Scientist: The target is a eukaryotic secondary thiamine-phosphate synthase enzyme, possibly just one domain of it: MLFLFIQHTSAALTINENFDSDVRRDMDMALDNIVPESLNWRHTDEGPEDSVSHTKTSLVGSSISIPITDGQLNLGTWQGIYLTEFRHAPHTRKIVATILS

The starting design is an 81-residue minibinder: QTFFAIIDLRILEEISAGHKLLSIALEQLEYDEEEEQPTKYKMEVVFEYEDDDDDDDDIKEIWQTYIMTPDGAELIEYEER

Here is the predicted structure of the unmutated complex.
């Protein structure tokens, strides 16, 4: 079992379709509708795109786990593992991993 | 927001070889202001393995460096440390 954990509060991890890029474009549109910058955010020191990033991170999630079978990640054909970057300004993102047998 | 696939076939090969994935670090290299999206990342992937052939009993590391774009990943550096 592979566990991935992102050590940030403004970027997330997800598993989604790796074939049709329109799926990710639809996710982008949908997340902006669920968590719009237009809400009356109180955390605004780094601008509105940062304000929404924290809620989006909690909704998408900071960790994922993938089964390992016969030394290989047991992913479906259409599954990719993705960093979801919510910030516009440059950031370095650290993901840590643990493999449990 | 931007979605970057972070698991490459070469990362899968290291896991299959029994090397322990420790971390993935991504540094944004390019940003498209018109599309409001990052367009290029440097990705550093670190694995660990125990070298049984050495009397030091040291943990060895494998470092892989990629350039990530929407079109895919390119391995640009492979280093054992």
């Amino acid at each position: 079992m592979l566990f991935l954990f992102i050590q940030h509060t403004s970027a997330a991890l997800t598993i989604n379709e790796n074939f049709d890029s329109d799926v990710r474009r639809d996710m982008d549109m949908a997340l902006d509708n669920i968590v719009p910058e237009s809400l009356n955010w109180r955390h605004t020191d780094e601008g509105p795109e940062d304000s929404v990033s924290h809620t989006k991170t909690s909704l998408v999630g900071s960790s994922i786990s993938i089964p390992i079978t016969d030394g290989q990640l047991n992913l479906g054909t259409w599954q990719g593992i993705y960093l979801t970057e919510f910030r516009h300004a440059p950031h370095t993102r650290k993901i840590v991993a643990t493999i449990l047998s | 927001q931007t979605f970057f696939a972070i698991i490459d076939l070469r990362i899968l090969e290291e896991i299959s070889a029994g090397h322990k994935l420790l971390s993935i670090a991504l540094e944004q290299l390019e940003y498209d202001e018109e599309e409001e999206q990052p367009t290029k990342y440097k990705m550093e992937v670190v694995f660990e393995y125990e070298d049984d052939d050495d009397d030091d009993d040291d943990i060895k590391e494998i470092w892989q460096t990629y350039i990530m774009t929407p079109d895919g990943a390119e391995l640009i550096e492979y280093e054992e440390r």

Where do they meet?

Colleague: The binder's first strand pairs with the target strand running from Ile81 to Glu85, and its second pairs with target Arg93 to Ala97. Its N-terminal end also lies against the target helix carrying Arg24 and Asp28. All structures and outcomes here come from computation, not experiment.

Scientist: How would you categorise S16L+I24E, in the binder's first helix and second strand?

Colleague: As strongly affinity-reducing, by prediction. Ser16 hydrogen-bonds to the backbone of target Gly71, and Ile24 pairs with target Ile95, but the variant has no reliable docked structure. A charge beside hydrophobic Ile95 may be costly, though neither mutation is tested alone.

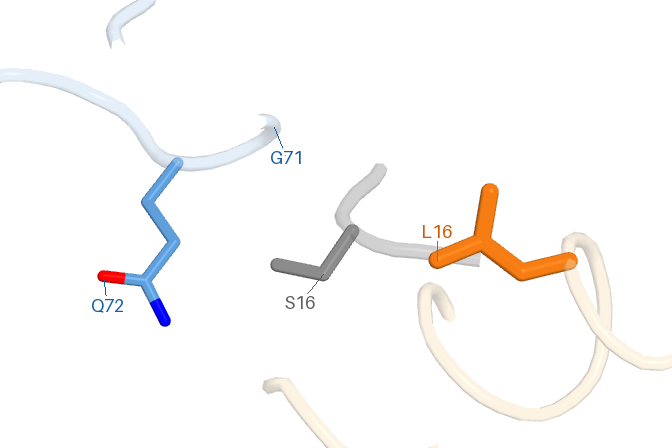
S16L near target Gly71 and Gln72, overlaid on the earlier design's pose, with the old side chain gray, the new one orange and target residues blue. Throughout, dashed lines are the polar contacts of just the one model drawn; a bond that most other predictions lack is treated as absent in the text.

Scientist: Does I24L+L26I+E36G, in the second and third strands, compromise binding?

Colleague: No, it's a predicted improvement, and becomes the current lead. Leu24 keeps the backbone pairing and adds packing against target Ile95. Ile26, like the leucine before it, touches target Leu83 and pairs with Arg93. Gly36 removes an acid that only grazed target His88. A snugger hydrophobic fit may help, but the credit can't be divided.

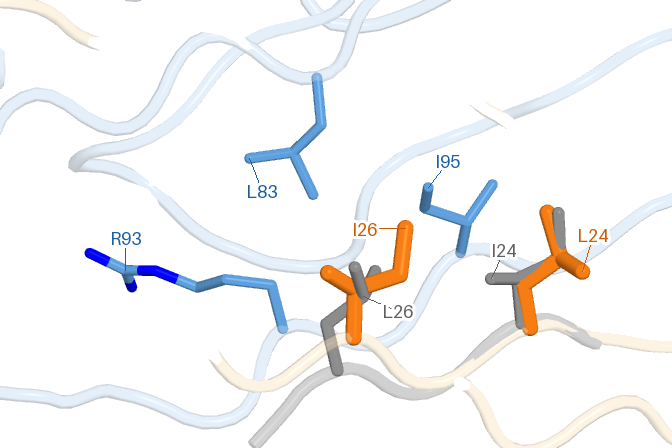
L26I and I24L with target Leu83, Arg93 and Ile95.

Scientist: Is complex formation favoured or disfavoured by Q1K+A25Q+E27W?

Colleague: Neither, in the model, so the lead stays. At the N-terminus, Lys1 trades a backbone hydrogen bond to target Asp28 for a salt bridge. In the second strand, Gln25 and Trp27 turn glancing contacts into firmer ones around target Lys94. Lost pairing with target Ala97 may offset those gains.

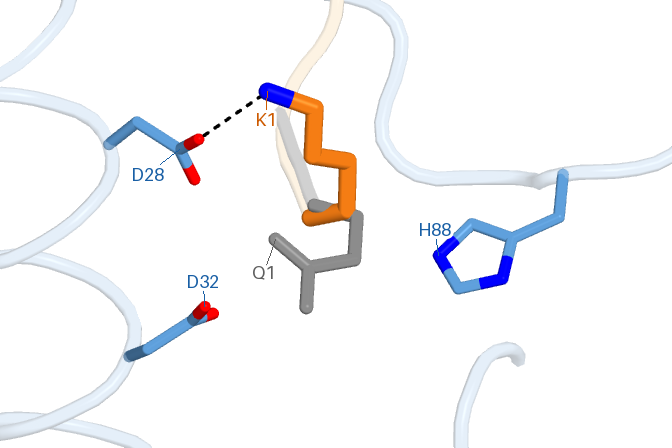
Q1K with target Asp28, Asp32 and His88.

Scientist: Tell me if F3R, in the first strand, compromises binding.

Colleague: It doesn't; predicted binding strengthens greatly, making this the current lead. The strand has already slid by one residue since the start, leaving Phe3 against target Glu85. Arg3 keeps that pairing and packing, and adds hydrogen bonds to the backbone of target Arg87, His88 and Ala89. Its long side chain apparently offers this loop donors that phenylalanine lacks.

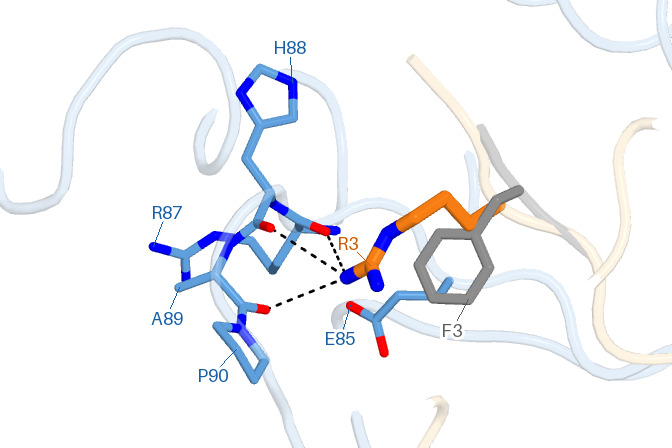
F3R with target Glu85 and the loop from Arg87 to Pro90.

Scientist: Should F4N, next door, be considered a gain-of-binding variant?

Colleague: No, it's predicted to lose binding. Phe4 nestles among target Arg24, Met27, Asp28, Tyr82 and Thr84, whereas Asn4 reaches only Tyr82. A small polar group probably can't fill this space between helix and strand.

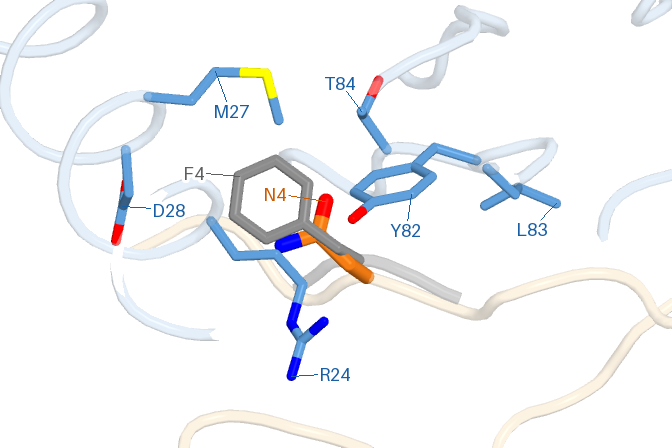
F4N with target Arg24, Met27, Asp28, Tyr82, Leu83 and Thr84.

Scientist: How does binding shift, if at all, with the loop mutation E35R?

Colleague: It's predicted to shift downward. Glu35 makes a backbone hydrogen bond to target Arg24, while Arg35 only brushes target Ser21 and Arg25. Positive charge plausibly sits poorly beside two arginines.

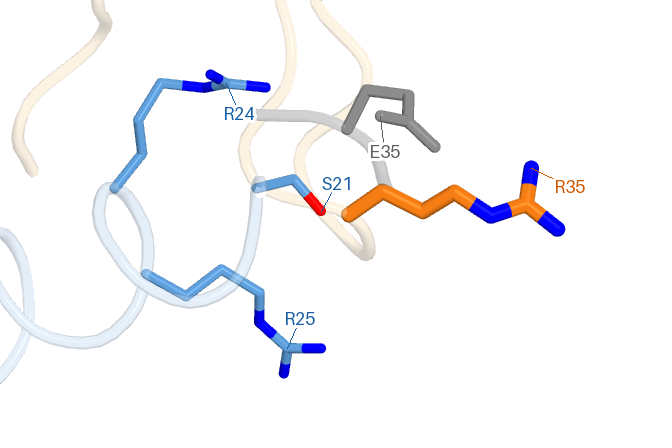
E35R with target Ser21, Arg24 and Arg25.

Scientist: How would you categorise K20Q, in the loop before the second strand?

Colleague: Affinity-neutral, as modelled, so it isn't kept. Lys20 has no lasting contact, and Gln20 merely skims target Thr98 and Ile99.

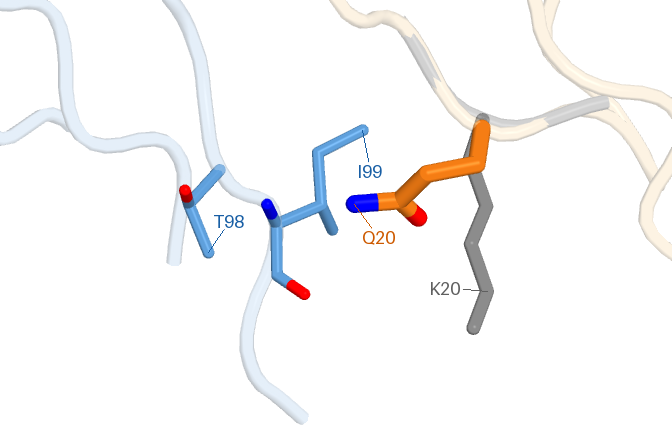
K20Q with target Thr98 and Ile99.

Scientist: Does I7L, in the first strand, compromise binding?

Colleague: No, it's predicted to match the lead, which stays. Both residues pair with target Ile81 and rest against it and Leu83, so either hydrophobic shape seems to serve.

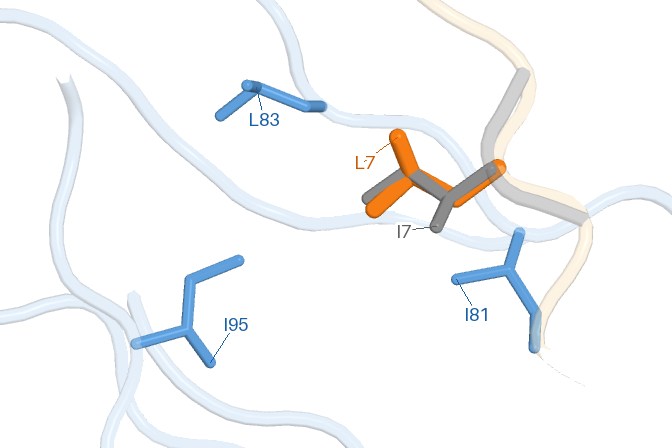
I7L with target Ile81, Leu83 and Ile95.

Scientist: Is complex formation favoured by I26T+Q37E, in the second and third strands?

Colleague: The prediction disfavours it. Glu37 forms a salt bridge with target Arg24, which Gln37 hardly reached. But Thr26, though still paired with target Arg93, loses isoleucine's packing on Leu83. That hydrophobic contact may be worth more than the new charge pair.

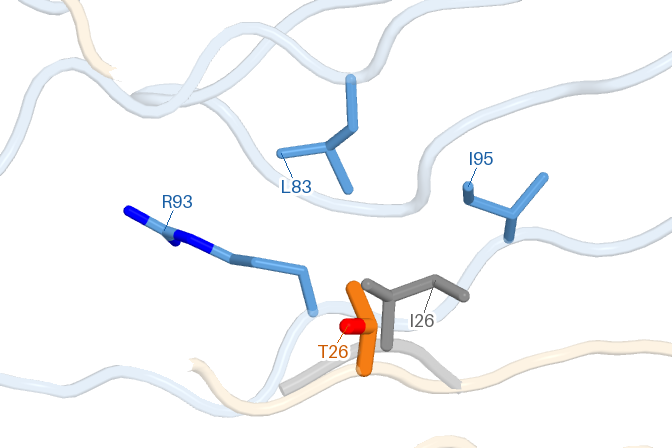
I26T with target Leu83, Arg93 and Ile95.

Scientist: Tell me if E33S+E35Y, both in one loop, compromises binding.

Colleague: Yes, predicted binding is compromised. Ser33 gives up a faint contact with target Arg25, and position 35 switches its backbone hydrogen bond from target Arg24 to Ser21. Removing two acids probably weakens attraction to this basic patch.

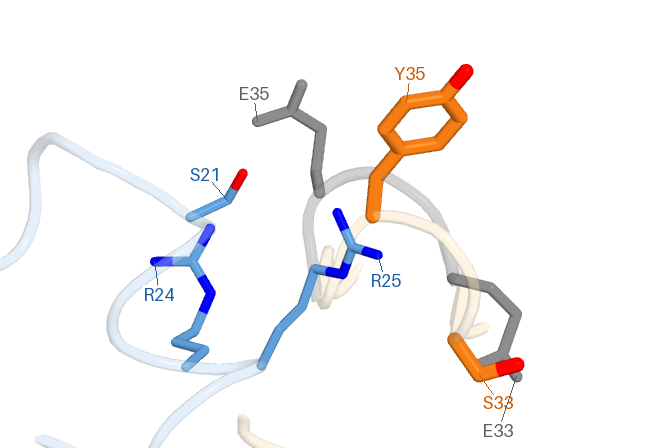
E35Y and E33S with target Ser21, Arg24 and Arg25.

Scientist: Is L24F+E35S a gain-of-binding variant?

Colleague: No, it loses binding in the model. Phe24 keeps leucine's contacts with target Ile95 and also reaches target Leu4, but Ser35 drops the backbone bond to target Arg24. The loop change could be responsible, though the bulkier ring isn't tested separately.

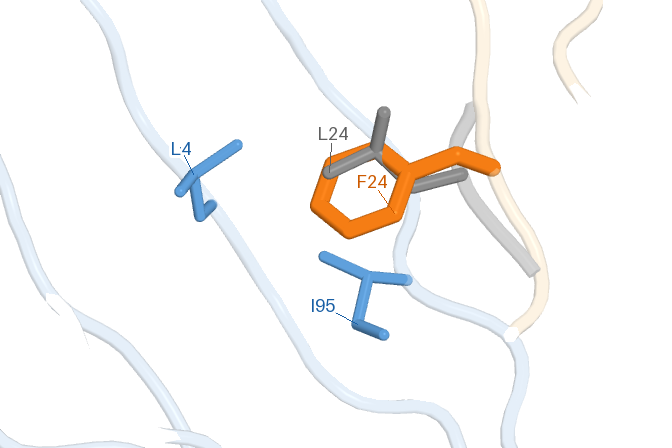
L24F with target Leu4 and Ile95.

Scientist: How does binding shift with E34Q+Q37W, in that loop and the strand after it?

Colleague: Downward, by prediction. Gln34 retains the backbone bond to target Arg25 but loses glutamate's salt bridge. Trp37 lies against target Arg24 more fully than glutamine did, apparently without compensating.

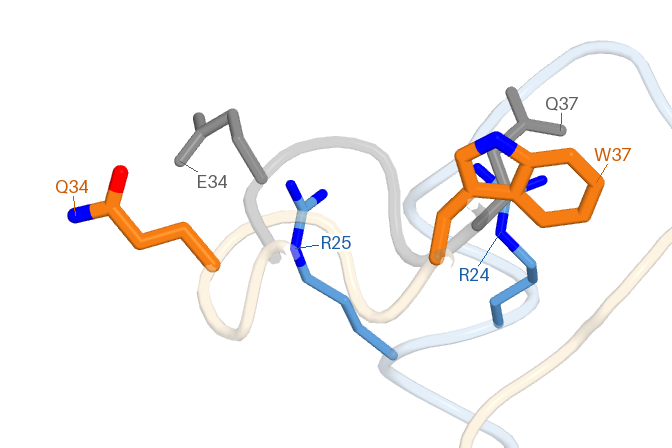
E34Q and Q37W with target Arg24 and Arg25.

Scientist: And the category for L22I+E35N?

Colleague: Affinity-reducing, as computed. In the second strand, Ile22 pairs with target Ala97 just as leucine does. Asn35 loses the bond to target Arg24 and finds no stable replacement, so it is the likelier cause.

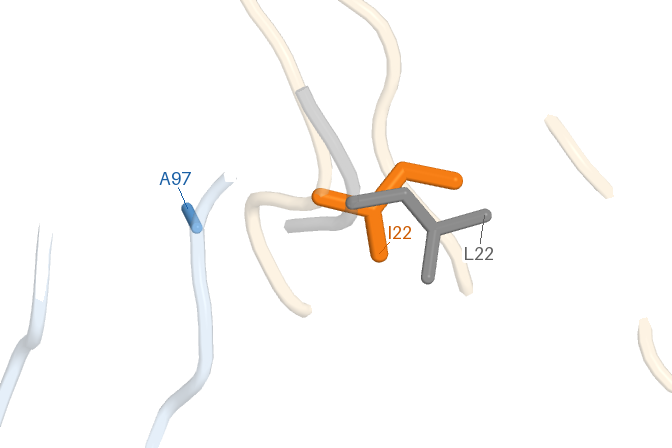
L22I with target Ala97.

Scientist: Does E27T, in the second strand, compromise binding?

Colleague: No, predicted binding is level, and the lead is unchanged. Packing against target Thr92 becomes a hydrogen bond to it, seemingly an even trade.

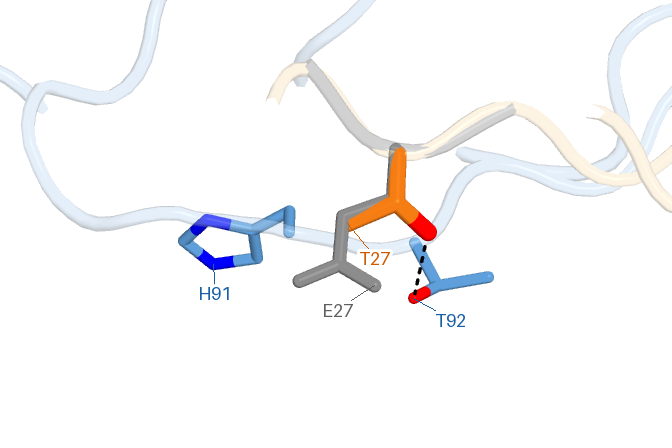
E27T with target His91 and Thr92.

Scientist: Is complex formation favoured or disfavoured by I26T+E27Y+G36E?

Colleague: Strongly disfavoured, in the model. Tyr27 extends its packing from target Thr92 to Pro90 and His91, but Thr26 again lets go of target Leu83. Glu36 keeps glycine's backbone bond to target Arg24 and touches Arg25, yet brings negative charge close to Asp28. Repulsion may compound the lost hydrophobic contact.

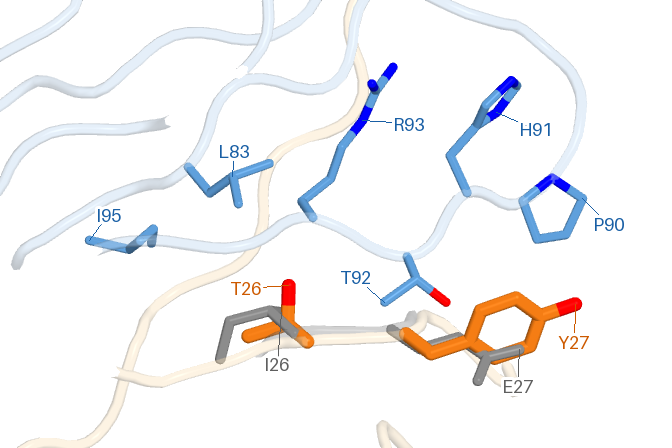
I26T and E27Y with target Leu83, Pro90 through Arg93, and Ile95.

Scientist: Tell me if L9R+S16T+Q37F compromises binding.

Colleague: Yes, it's expected to. Leu9, in the loop after the first strand, covers target Leu73 and Ile81. Arg9 leaves Ile81, instead bonding to Leu73's backbone and touching target Leu75. Thr16 gains contact with target Ile99, and Phe37 remains marginal beside target Arg24. Putting a charge on a hydrophobic patch is a plausible cause.

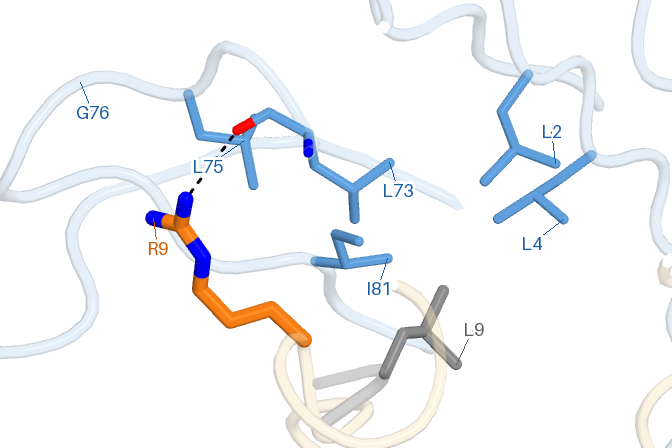
L9R with target Leu2, Leu4, Leu73, Leu75, Gly76 and Ile81.

Scientist: Should R3Y count as a gain-of-binding variant?

Colleague: No, it's predicted to lose binding. Tyr3 still pairs with target Glu85 and leans on it and His88, but arginine's hydrogen bonds to the loop backbone vanish. As with phenylalanine, ring packing seems a poor substitute.

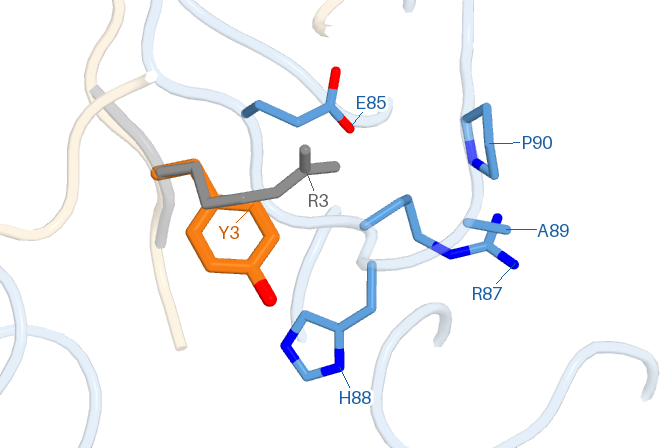
R3Y with target Glu85 and the loop from Arg87 to Pro90.

Scientist: How does binding shift with the two loop mutations R10N+K20Q?

Colleague: It's predicted to shift upward, and this becomes the current lead. Neither old residue held a lasting contact. Asn10 now touches target Leu73 and hydrogen-bonds to its backbone, while Gln20 does likewise with target Ile99 and also touches Thr98. Since K20Q alone was neutral, the gain probably needs Asn10, by itself or in combination.

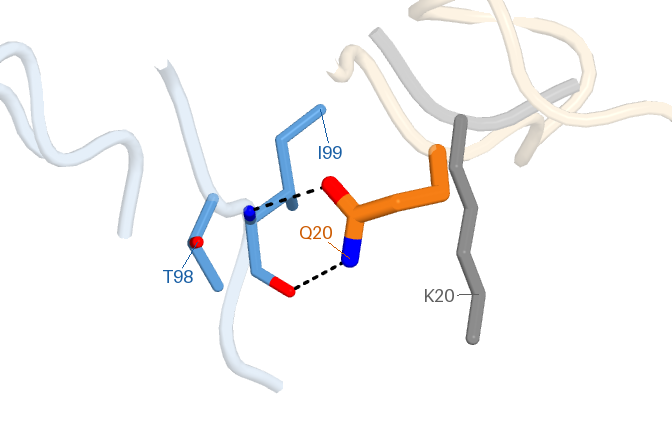
K20Q with target Thr98 and Ile99.

Scientist: How would you categorise F4N+A5Q+I15L, in the first strand and first helix?

Colleague: Strongly affinity-reducing, by prediction. The pose shifts: Asn4 abandons most of phenylalanine's contacts and hydrogen-bonds to target Asp28, Asp32 and Lys56. Position 5 pairs with target Glu85 instead of Leu83, and Leu15 loses slight contacts with target Ile68 and Gly71. Losing the aromatic anchor may let the strand slip.

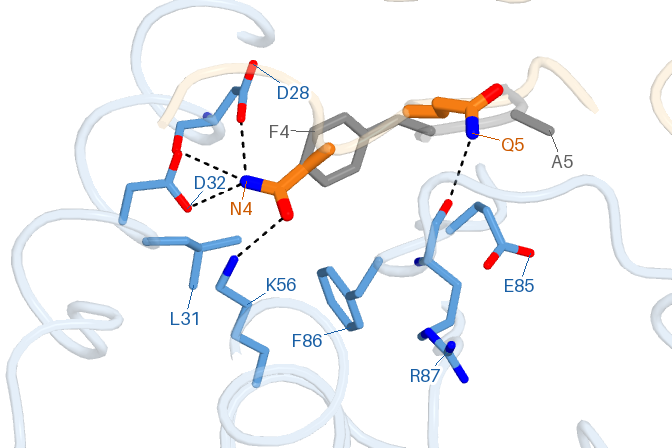
F4N and A5Q with target Asp28, Leu31, Asp32, Lys56 and Glu85 through Arg87, the old binder overlaid on the new pose.

Scientist: Which design is best overall?

Colleague: The one carrying F3R+R10N+K20Q+I24L+L26I+E36G. Its interface is confidently modelled, and its predicted binding is far better than the start's: QTRFAIIDLNILEEISAGHQLLSLAIEQLEYDEEEGQPTKYKMEVVFEYEDDDDDDDDIKEIWQTYIMTPDGAELIEYEER

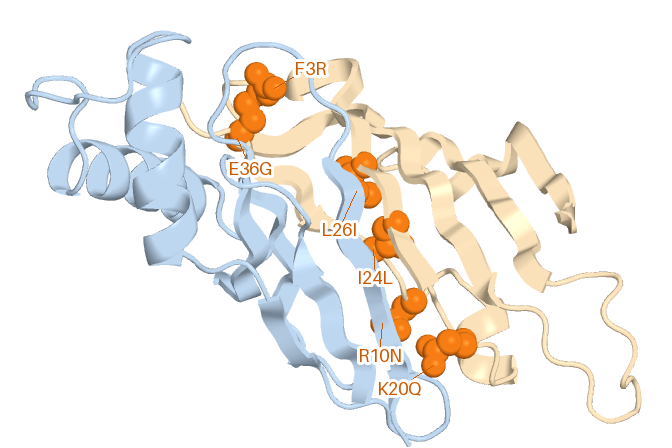
The whole final complex, with the target pale blue, the binder pale orange and side chains that differ from the start as orange spheres.

Scientist: So what does this target want from a binder?

Colleague: The predictions favour two paired strands, with binder positions 3, 5 and 7 along target Glu85, Leu83 and Ile81, and positions 22, 24 and 26 along target Ala97, Ile95 and Arg93. The clearest side-chain preferences are arginine at 3, bonding to the target's loop backbone, and phenylalanine at 4, filling the space beside target Tyr82.

With less certainty, they favour aliphatic residues at 7, 9, 24 and 26, amides together at 10 and 20, and glutamates at 34 and 35 facing target Arg24 and Arg25, followed by glycine at 36. Position 27 seems tolerant. They argue against polar or charged residues at the hydrophobic positions, an aromatic at 3, replacing Glu35, and an acid at 36 near target Asp28.